# Replacements in a nanobody against a bacterial restriction endonuclease

The target, a bacterial restriction endonuclease: MIIIDIDFDIALNEARKRATTMIENGLYSRFHLSNAQRIDKALLGCLGEIAFEHYLKSKNIDYKLDETDFTIVNSDQYDFLINNKKIDIKVAKKSTSRPPTDGWTYGYPQEQNPSTKDFVIVGWIDFNRKEIGFYGWIKGVEVSKYAVVTHNTFAGYKYLTPNHEFRWGAMNKDFENLFTLIKG

The starting nanobody binder, numbered sequentially: QVQLVESGGGLVQAGGSLRLSCAASGSTISNNTMGWYRQAPGKERELVAAIFVFDFTFYADSVKGRFTISRDNAKNTVYLQMNSLKPEDTAVYYCNFNADVPPYATDGTREYWGKGTPVTVSS

This is the structural model for those sequences.
């Protein structure tokens, strides 16, 4: 896993600007922003993307962003294209002082069709410690093999939509290995 | 058991002000997403205002500049200050809390709703 060396307050301010732009520029397809959960997920997603972009720049890794219009529902969306590999960034809000562990669960929305992505990266945002990190990576096709559930099988809360659920321990924590695989 | 208790609703003349309160118990509201929704008779429930991590806020266009959401973490309470009220603001107002799940399951939230507090704005 990696902890991102970034100014958290600067990254958060940029994430707020991106999320605000998404809200203000979305007319009839504002991701149904009548739900506070969707706004919160947009903010978290922006922050995760900014953190990973910062990491790629710090490593001099060339990338392209997905330029798909966010007003169109499209299960093929991804965050980064690196050497023609589609990378999807997922972040969870860390609400505890403990570090992430292999026992944690992540729910990948079935509707986002994980098999269309080469790699999925899962990380955390700790607002109390002002820390962003990425725990590990997993192939999109492997995510698609996990059972689809409507409730988190550990804590029992209802997911917003049906999710492929896996443990964070299912991910590979070696990011050097990831970039070796990407660059071939 | 999480409970949300709204208060501060009532009857007010157009141009007046009201302050709604939502006291949460059973979970802390710090850095969690809190929202105010409203539902007028025969209409869909709509998001009015939300407060997020580090007090980032969102307002519906219809209330922007007139309503202010805030919270007091010490009292575990979220507020909606409603100024320059209009008859169109007449609705039942609902508090919404999106609680973070326990420490080892951080990829989702559990949603809770208050019973609502009615607001009537007369001409």

All structures and binding verdicts here are computed predictions, not measurements.

## Round 1: F52→N and N98→D

Binder F52, in CDR2, rests against target A36, I39 and D40, while N98, in CDR3, hydrogen-bonds to target Q37. Assuming the binder acquires both replacements, the complex is predicted to be far less stable than the starting one. No reliable pose emerges. Lost nonpolar packing or a poorly accommodated charge could be responsible.

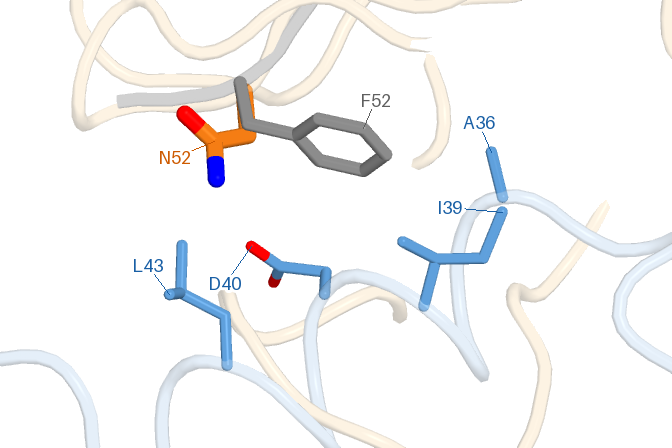
F52→N overlaid on the earlier pose near target A36, I39 and D40, with the old side chain gray, the new orange and the target blue. Only one of the repeated predictions is pictured each time, with dashes for its possible hydrogen bonds; the text goes by what most predictions agree on, which may be fewer bonds.

## Round 2: F52→T and F58→V

Both binder rings touch target I39, and F58 also reaches target I23. When these replacements enter the starting design, predicted binding declines sharply. The binder's placement becomes uncertain; shrinking both rings may leave this nonpolar patch poorly covered.

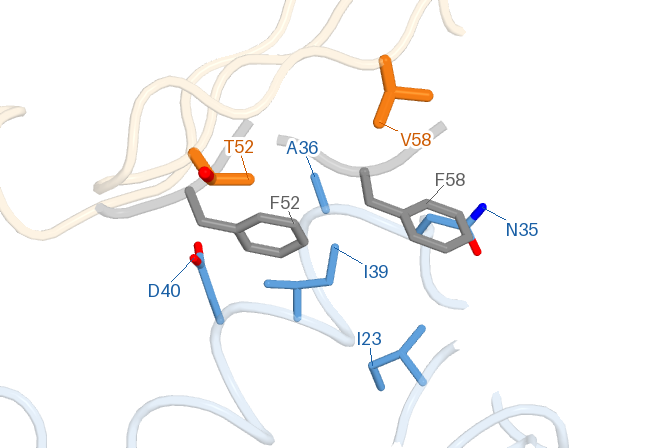
F52→T and F58→V beside target I23, A36 and I39.

## Round 3: F54→M and F58→L

Binder F54 contacts target F8, L12 and F127, while binder F58 covers target I23 and I39. Against the best design so far, this pair likely ties on predicted binding and is not kept. Methionine retains target L12 and leucine retains target I39, suggesting that partial hydrophobic coverage suffices.

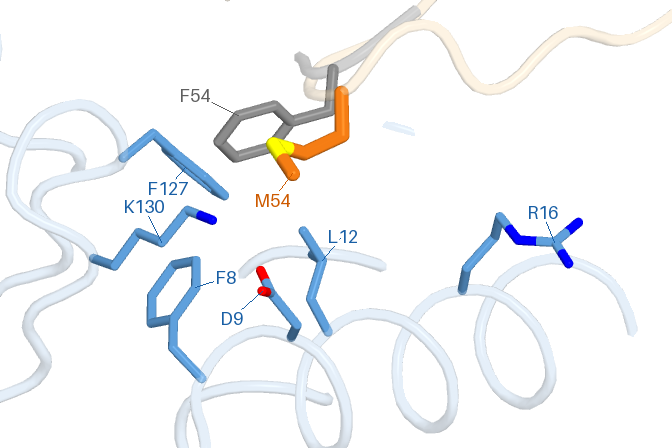
F54→M near target F8, L12 and F127.

## Round 4: F54→P and F56→Y

Binder F54 sits in the target's hydrophobic patch around L12, and binder F56 lies against target R16. Together, the replacements push predicted binding steeply downward. No trustworthy pose remains. Proline may distort CDR2, or tyrosine's hydroxyl may fit badly.

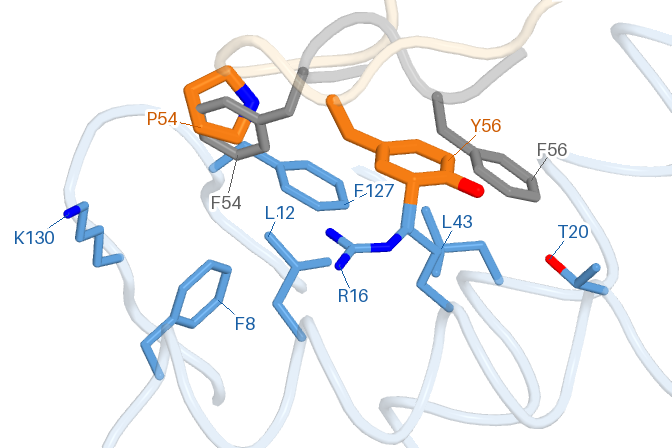
F54→P and F56→Y near target L12, R16 and F127.

## Round 5: V101→F and R110→S

Both CDR3 residues touch target Y157, and R110 also hydrogen-bonds to the backbone of target A155. Checked in silico, the pair looks like a major downgrade. The new contacts are uncertain, but phenylalanine may crowd the site, and serine is probably too short for arginine's bond.

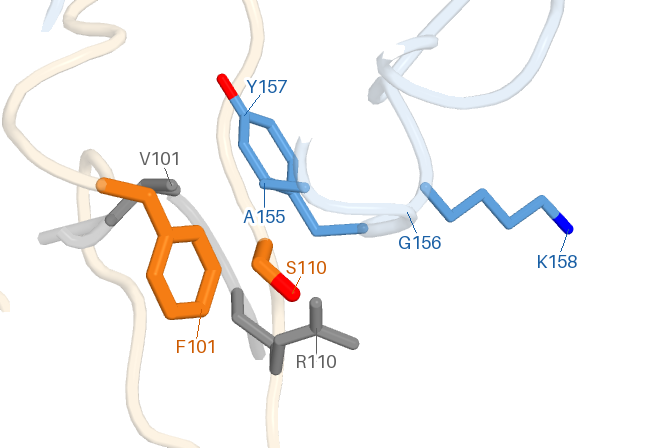
V101→F and R110→S beside target A155 and Y157.

## Round 6: Y104→M and E111→M

In CDR3, Y104 leans on target F154, and E111 grazes target Q37. The computed verdict is a large regression from the best design so far. Binder M104 still meets target F154, and M111 settles against target Q37, so the contacts do not explain the loss.

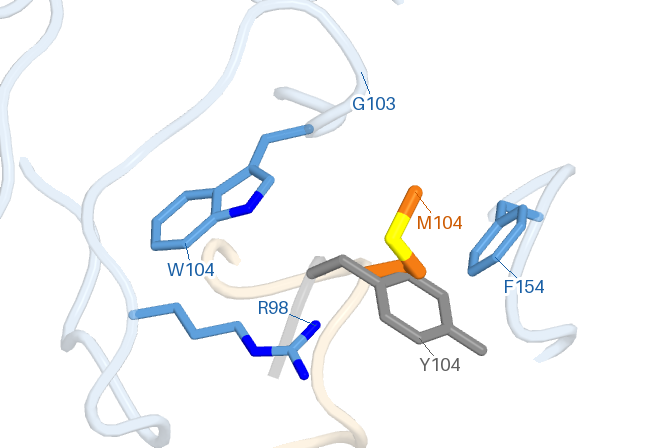
Y104→M near target W104 and F154.

## Round 7: N32→S and D100→T

In CDR1, N32 brushes target K93. In CDR3, D100 forms a salt bridge with that lysine and touches target S95. With both replacements, the complex is expected to be about as stable as before, so the starting design stays.

Threonine keeps only the serine contact. Elsewhere, binder F56 gains target I23 and binder P103 gains target W104, perhaps offsetting the lost bridge.

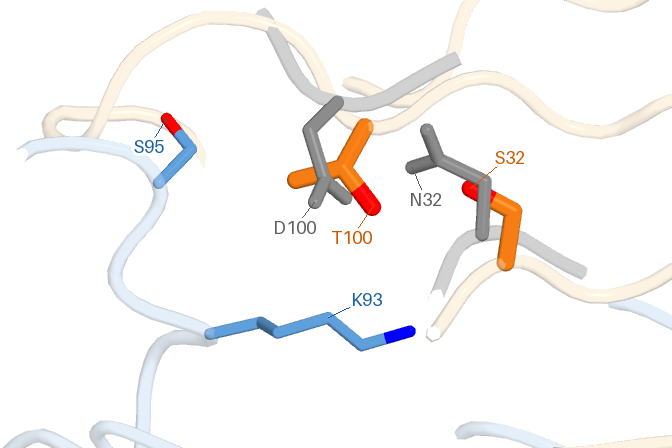
D100→T and N32→S beside target K93 and S95.

## Round 8: F52→H and G108→A

Binder F52 lies on the target helix carrying I39, and G108, in CDR3, skims target Y157. When both replacements are introduced, predicted binding falls sharply. There is no dependable pose to inspect. Histidine may be too polar, or alanine may restrict a turn that glycine allows.

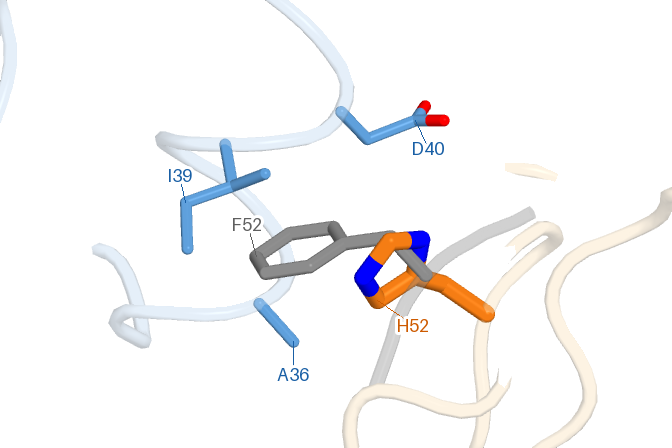
F52→H near target A36, I39 and D40.

## Round 9: F56→G and Y104→N

Binder F56 contacts target R16, and binder Y104 contacts target F154. Against the best design so far, the pair likely loses heavily on predicted binding. The variant cannot be placed with confidence, possibly because two loops give up aromatic packing at once.

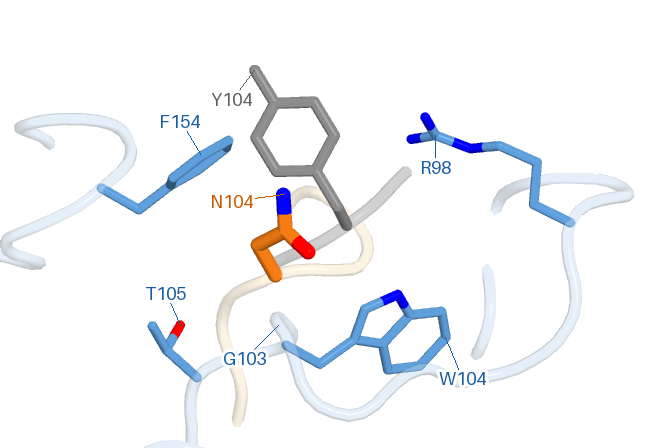
Y104→N near target W104 and F154.

## Round 10: P103→R

In CDR3, P103 only lightly touches target S95, T96, R98 and W104. The replacement pushes predicted binding upward and is carried forward in the best design so far.

Arginine finds no steady partner, and binder N31 loses its hydrogen bond to target N128, so the contacts leave the gain unexplained. Removing proline's backbone constraint may help the loop.

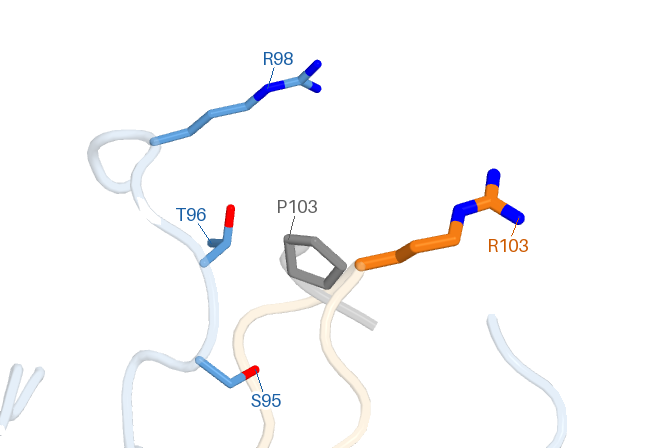
P103→R beside target S95, T96 and R98.

## Round 11: A105→D

In CDR3, A105 nestles against target W104 and W168. Checked computationally, the replacement looks like a wash and is dropped. Aspartate leaves both tryptophans and only grazes target T105 and Y157, suggesting that alanine's packing is dispensable.

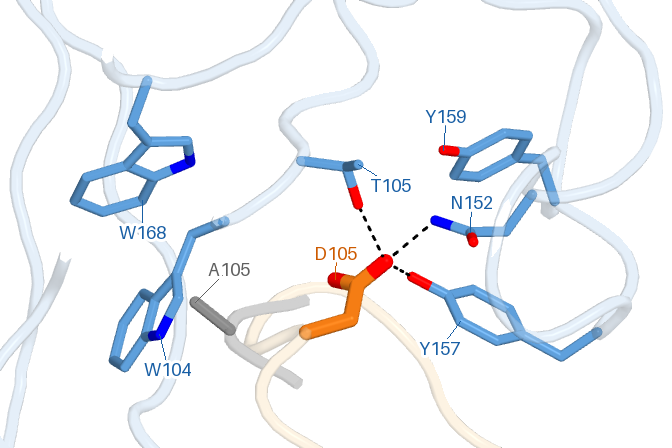
A105→D among target W104, T105, Y157 and W168.

## Round 12: V53→A and F54→A

Both CDR2 residues touch target F127, and F54 also meets target L12. The predicted result is an improvement on the best design so far, and both alanines are kept.

Each still touches target F127, and the backbone of binder A54 now hydrogen-bonds to target R16. Binder N31 regains its bond to target N128, although CDR3 loses a bond to target S95 and packing against target W104. Smaller side chains may let CDR2 approach more closely, but neither replacement can be credited alone.

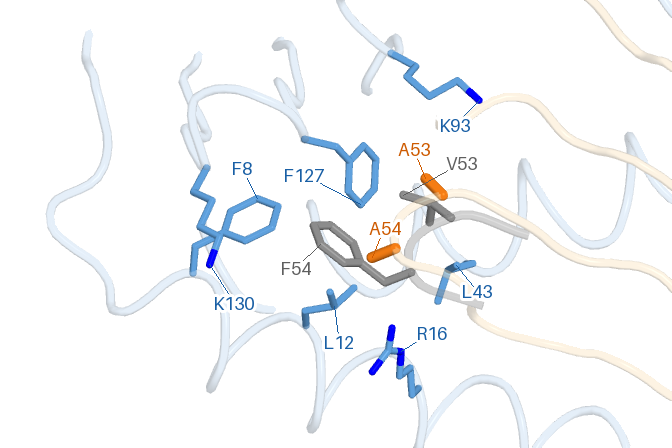
V53→A and F54→A near target L12, R16 and F127.

## Round 13: F56→I and F58→R

Binder F56 now lies against target R16 and L43, while binder F58 covers target I23 and I39. Assuming the binder takes both replacements, the modelled complex is far less stable. Its pose is unresolved. A charge probably suits the isoleucine patch poorly, and a branched side chain may not substitute for a flat ring.

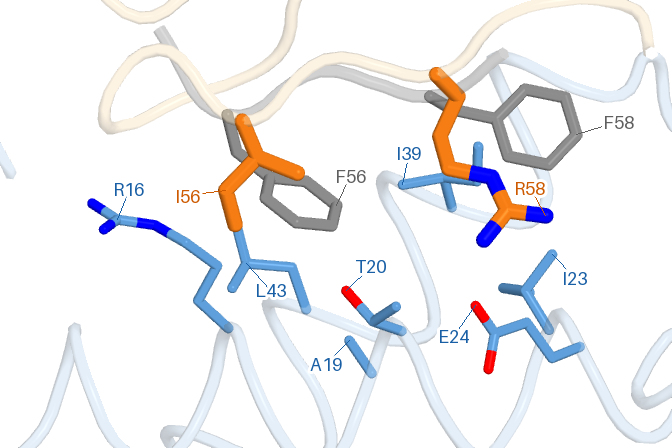
F56→I and F58→R near target R16, I23, I39 and L43.

## Round 14: T106→I

In CDR3, T106 touches target A92. When isoleucine enters the best design so far, predicted binding declines. It keeps that contact and adds target K93 and W104, so more contact need not mean a better fit. The extra bulk or missing hydroxyl may be the cost.

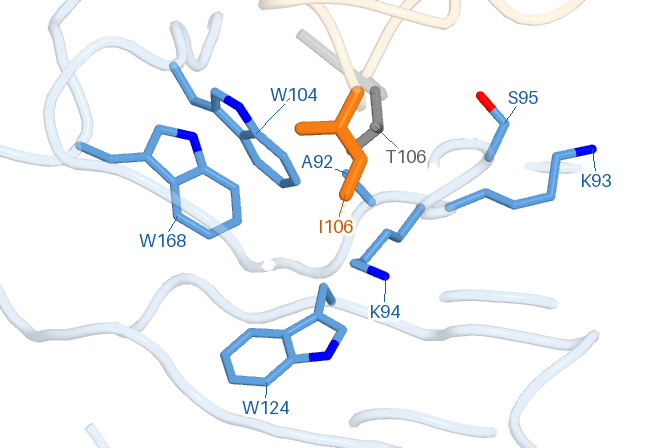
T106→I beside target A92, K93 and W104.

## Round 15: F52→Q and P102→G

Binder F52 spans target A36, I39 and D40, while P102, in CDR3, brushes target S95 and T96. Against the best design so far, the pair is predicted to lose by a wide margin.

The pose shifts, and glutamine retains only target I39. Binder Y104 gains contacts around target S95, but binder A54 lets go of target R16 and F127. Added polarity or a looser CDR3 may unseat CDR2.

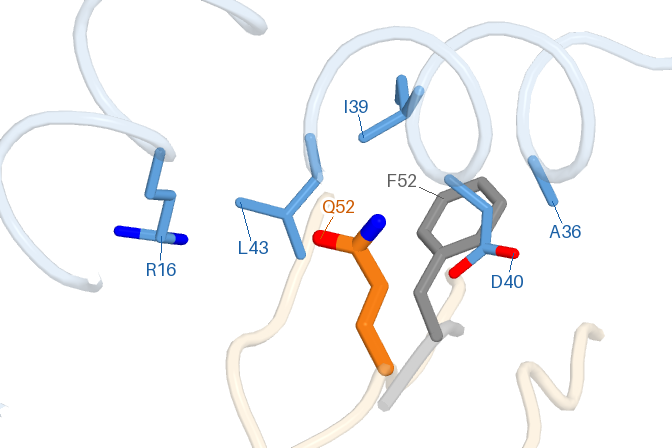
F52→Q near target A36, I39 and D40.

## Round 16: F52→V and Y104→A

Binder F52 covers target A36, I39 and D40, and binder Y104 rests on target F154 and A155. These replacements move predicted binding upward, and both are carried forward.

Valine keeps target I39 and D40, while binder A104 contacts target Y157 and hydrogen-bonds to it through its own backbone. Target D40 trades a hydrogen bond with binder T33 for one with the backbone of binder A53. Binder A50 and F56 gain packing, though binder N31 again loses target N128. Compact nonpolar residues may permit closer seating, but their separate effects are unknown.

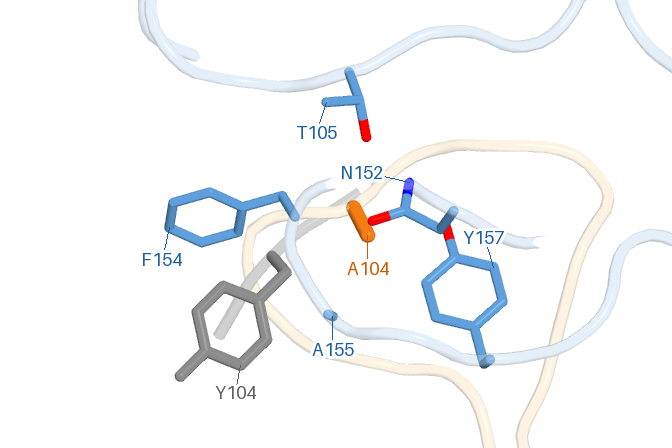
Y104→A near target F154, A155 and Y157.

## Round 17: A53→L and D107→S

Binder A53 touches target F127 and bonds through its backbone to target D40. In CDR3, D107 lies against target K41 and hydrogen-bonds to target N163. The predicted outcome is a large regression from the best design so far.

Leucine reaches target L44 but loses the backbone bond, and binder A54 leaves target F127. Serine bonds to target K93 instead. Bulk may displace CDR2, or losing the negative charge near target K41 may hurt.

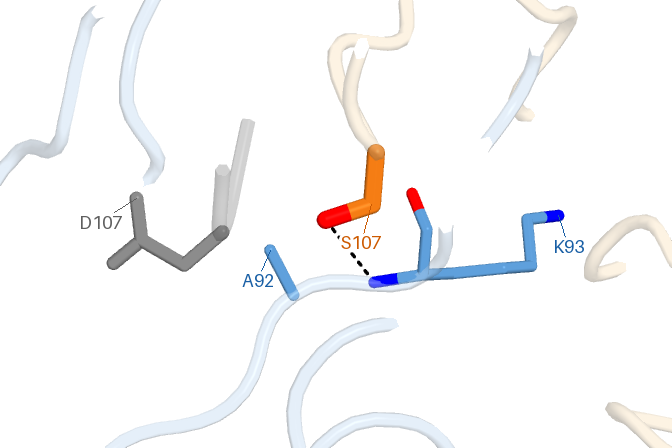
D107→S near target A92 and K93, with the old binder overlaid on the new pose.

## The resulting design

The overall best comes from round 16 and is predicted to bind far better than the start. It carries F52→V, V53→A, F54→A, P103→R and Y104→A.

Its sequence: QVQLVESGGGLVQAGGSLRLSCAASGSTISNNTMGWYRQAPGKERELVAAIVAADFTFYADSVKGRFTISRDNAKNTVYLQMNSLKPEDTAVYYCNFNADVPRAATDGTREYWGKGTPVTVSS

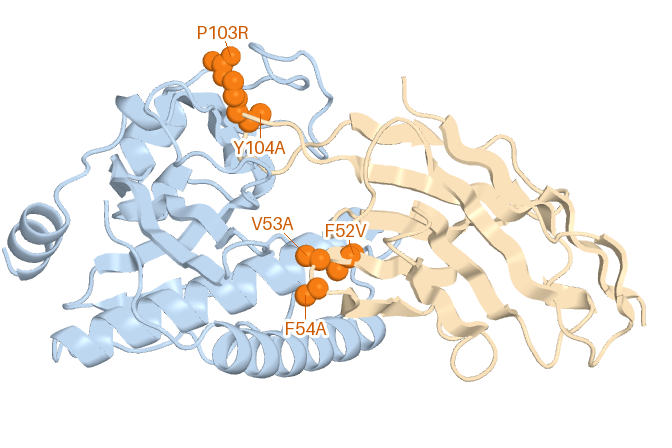
The final complex, with the target pale blue, the binder pale orange and the changed side chains as orange spheres.

## What this target wants

In CDR2, the predictions favor compact nonpolar residues at 52–54, with the backbone bonding to target R16 and D40. Beside them, binder F56 and F58 cover the target's I23 and I39 patch. Every variant replacing F56 fares badly, whereas leucine appears tolerable at 58.

In CDR3, they favor arginine over proline at 103, where it finally contacts target W104 and F154, and threonine over isoleucine at 106. Alanine suits 104, at least alongside V52. The favored design also keeps its polar links: binder N98 and T109 to target Q37, binder D107 to target N163, and binder R110 to target A155. Binder D100's salt bridge appears negotiable.

The predictions discourage polar residues at binder position 52, bulk at 53, proline at 54 and positive charge at 58, though each of these warnings rests on paired replacements.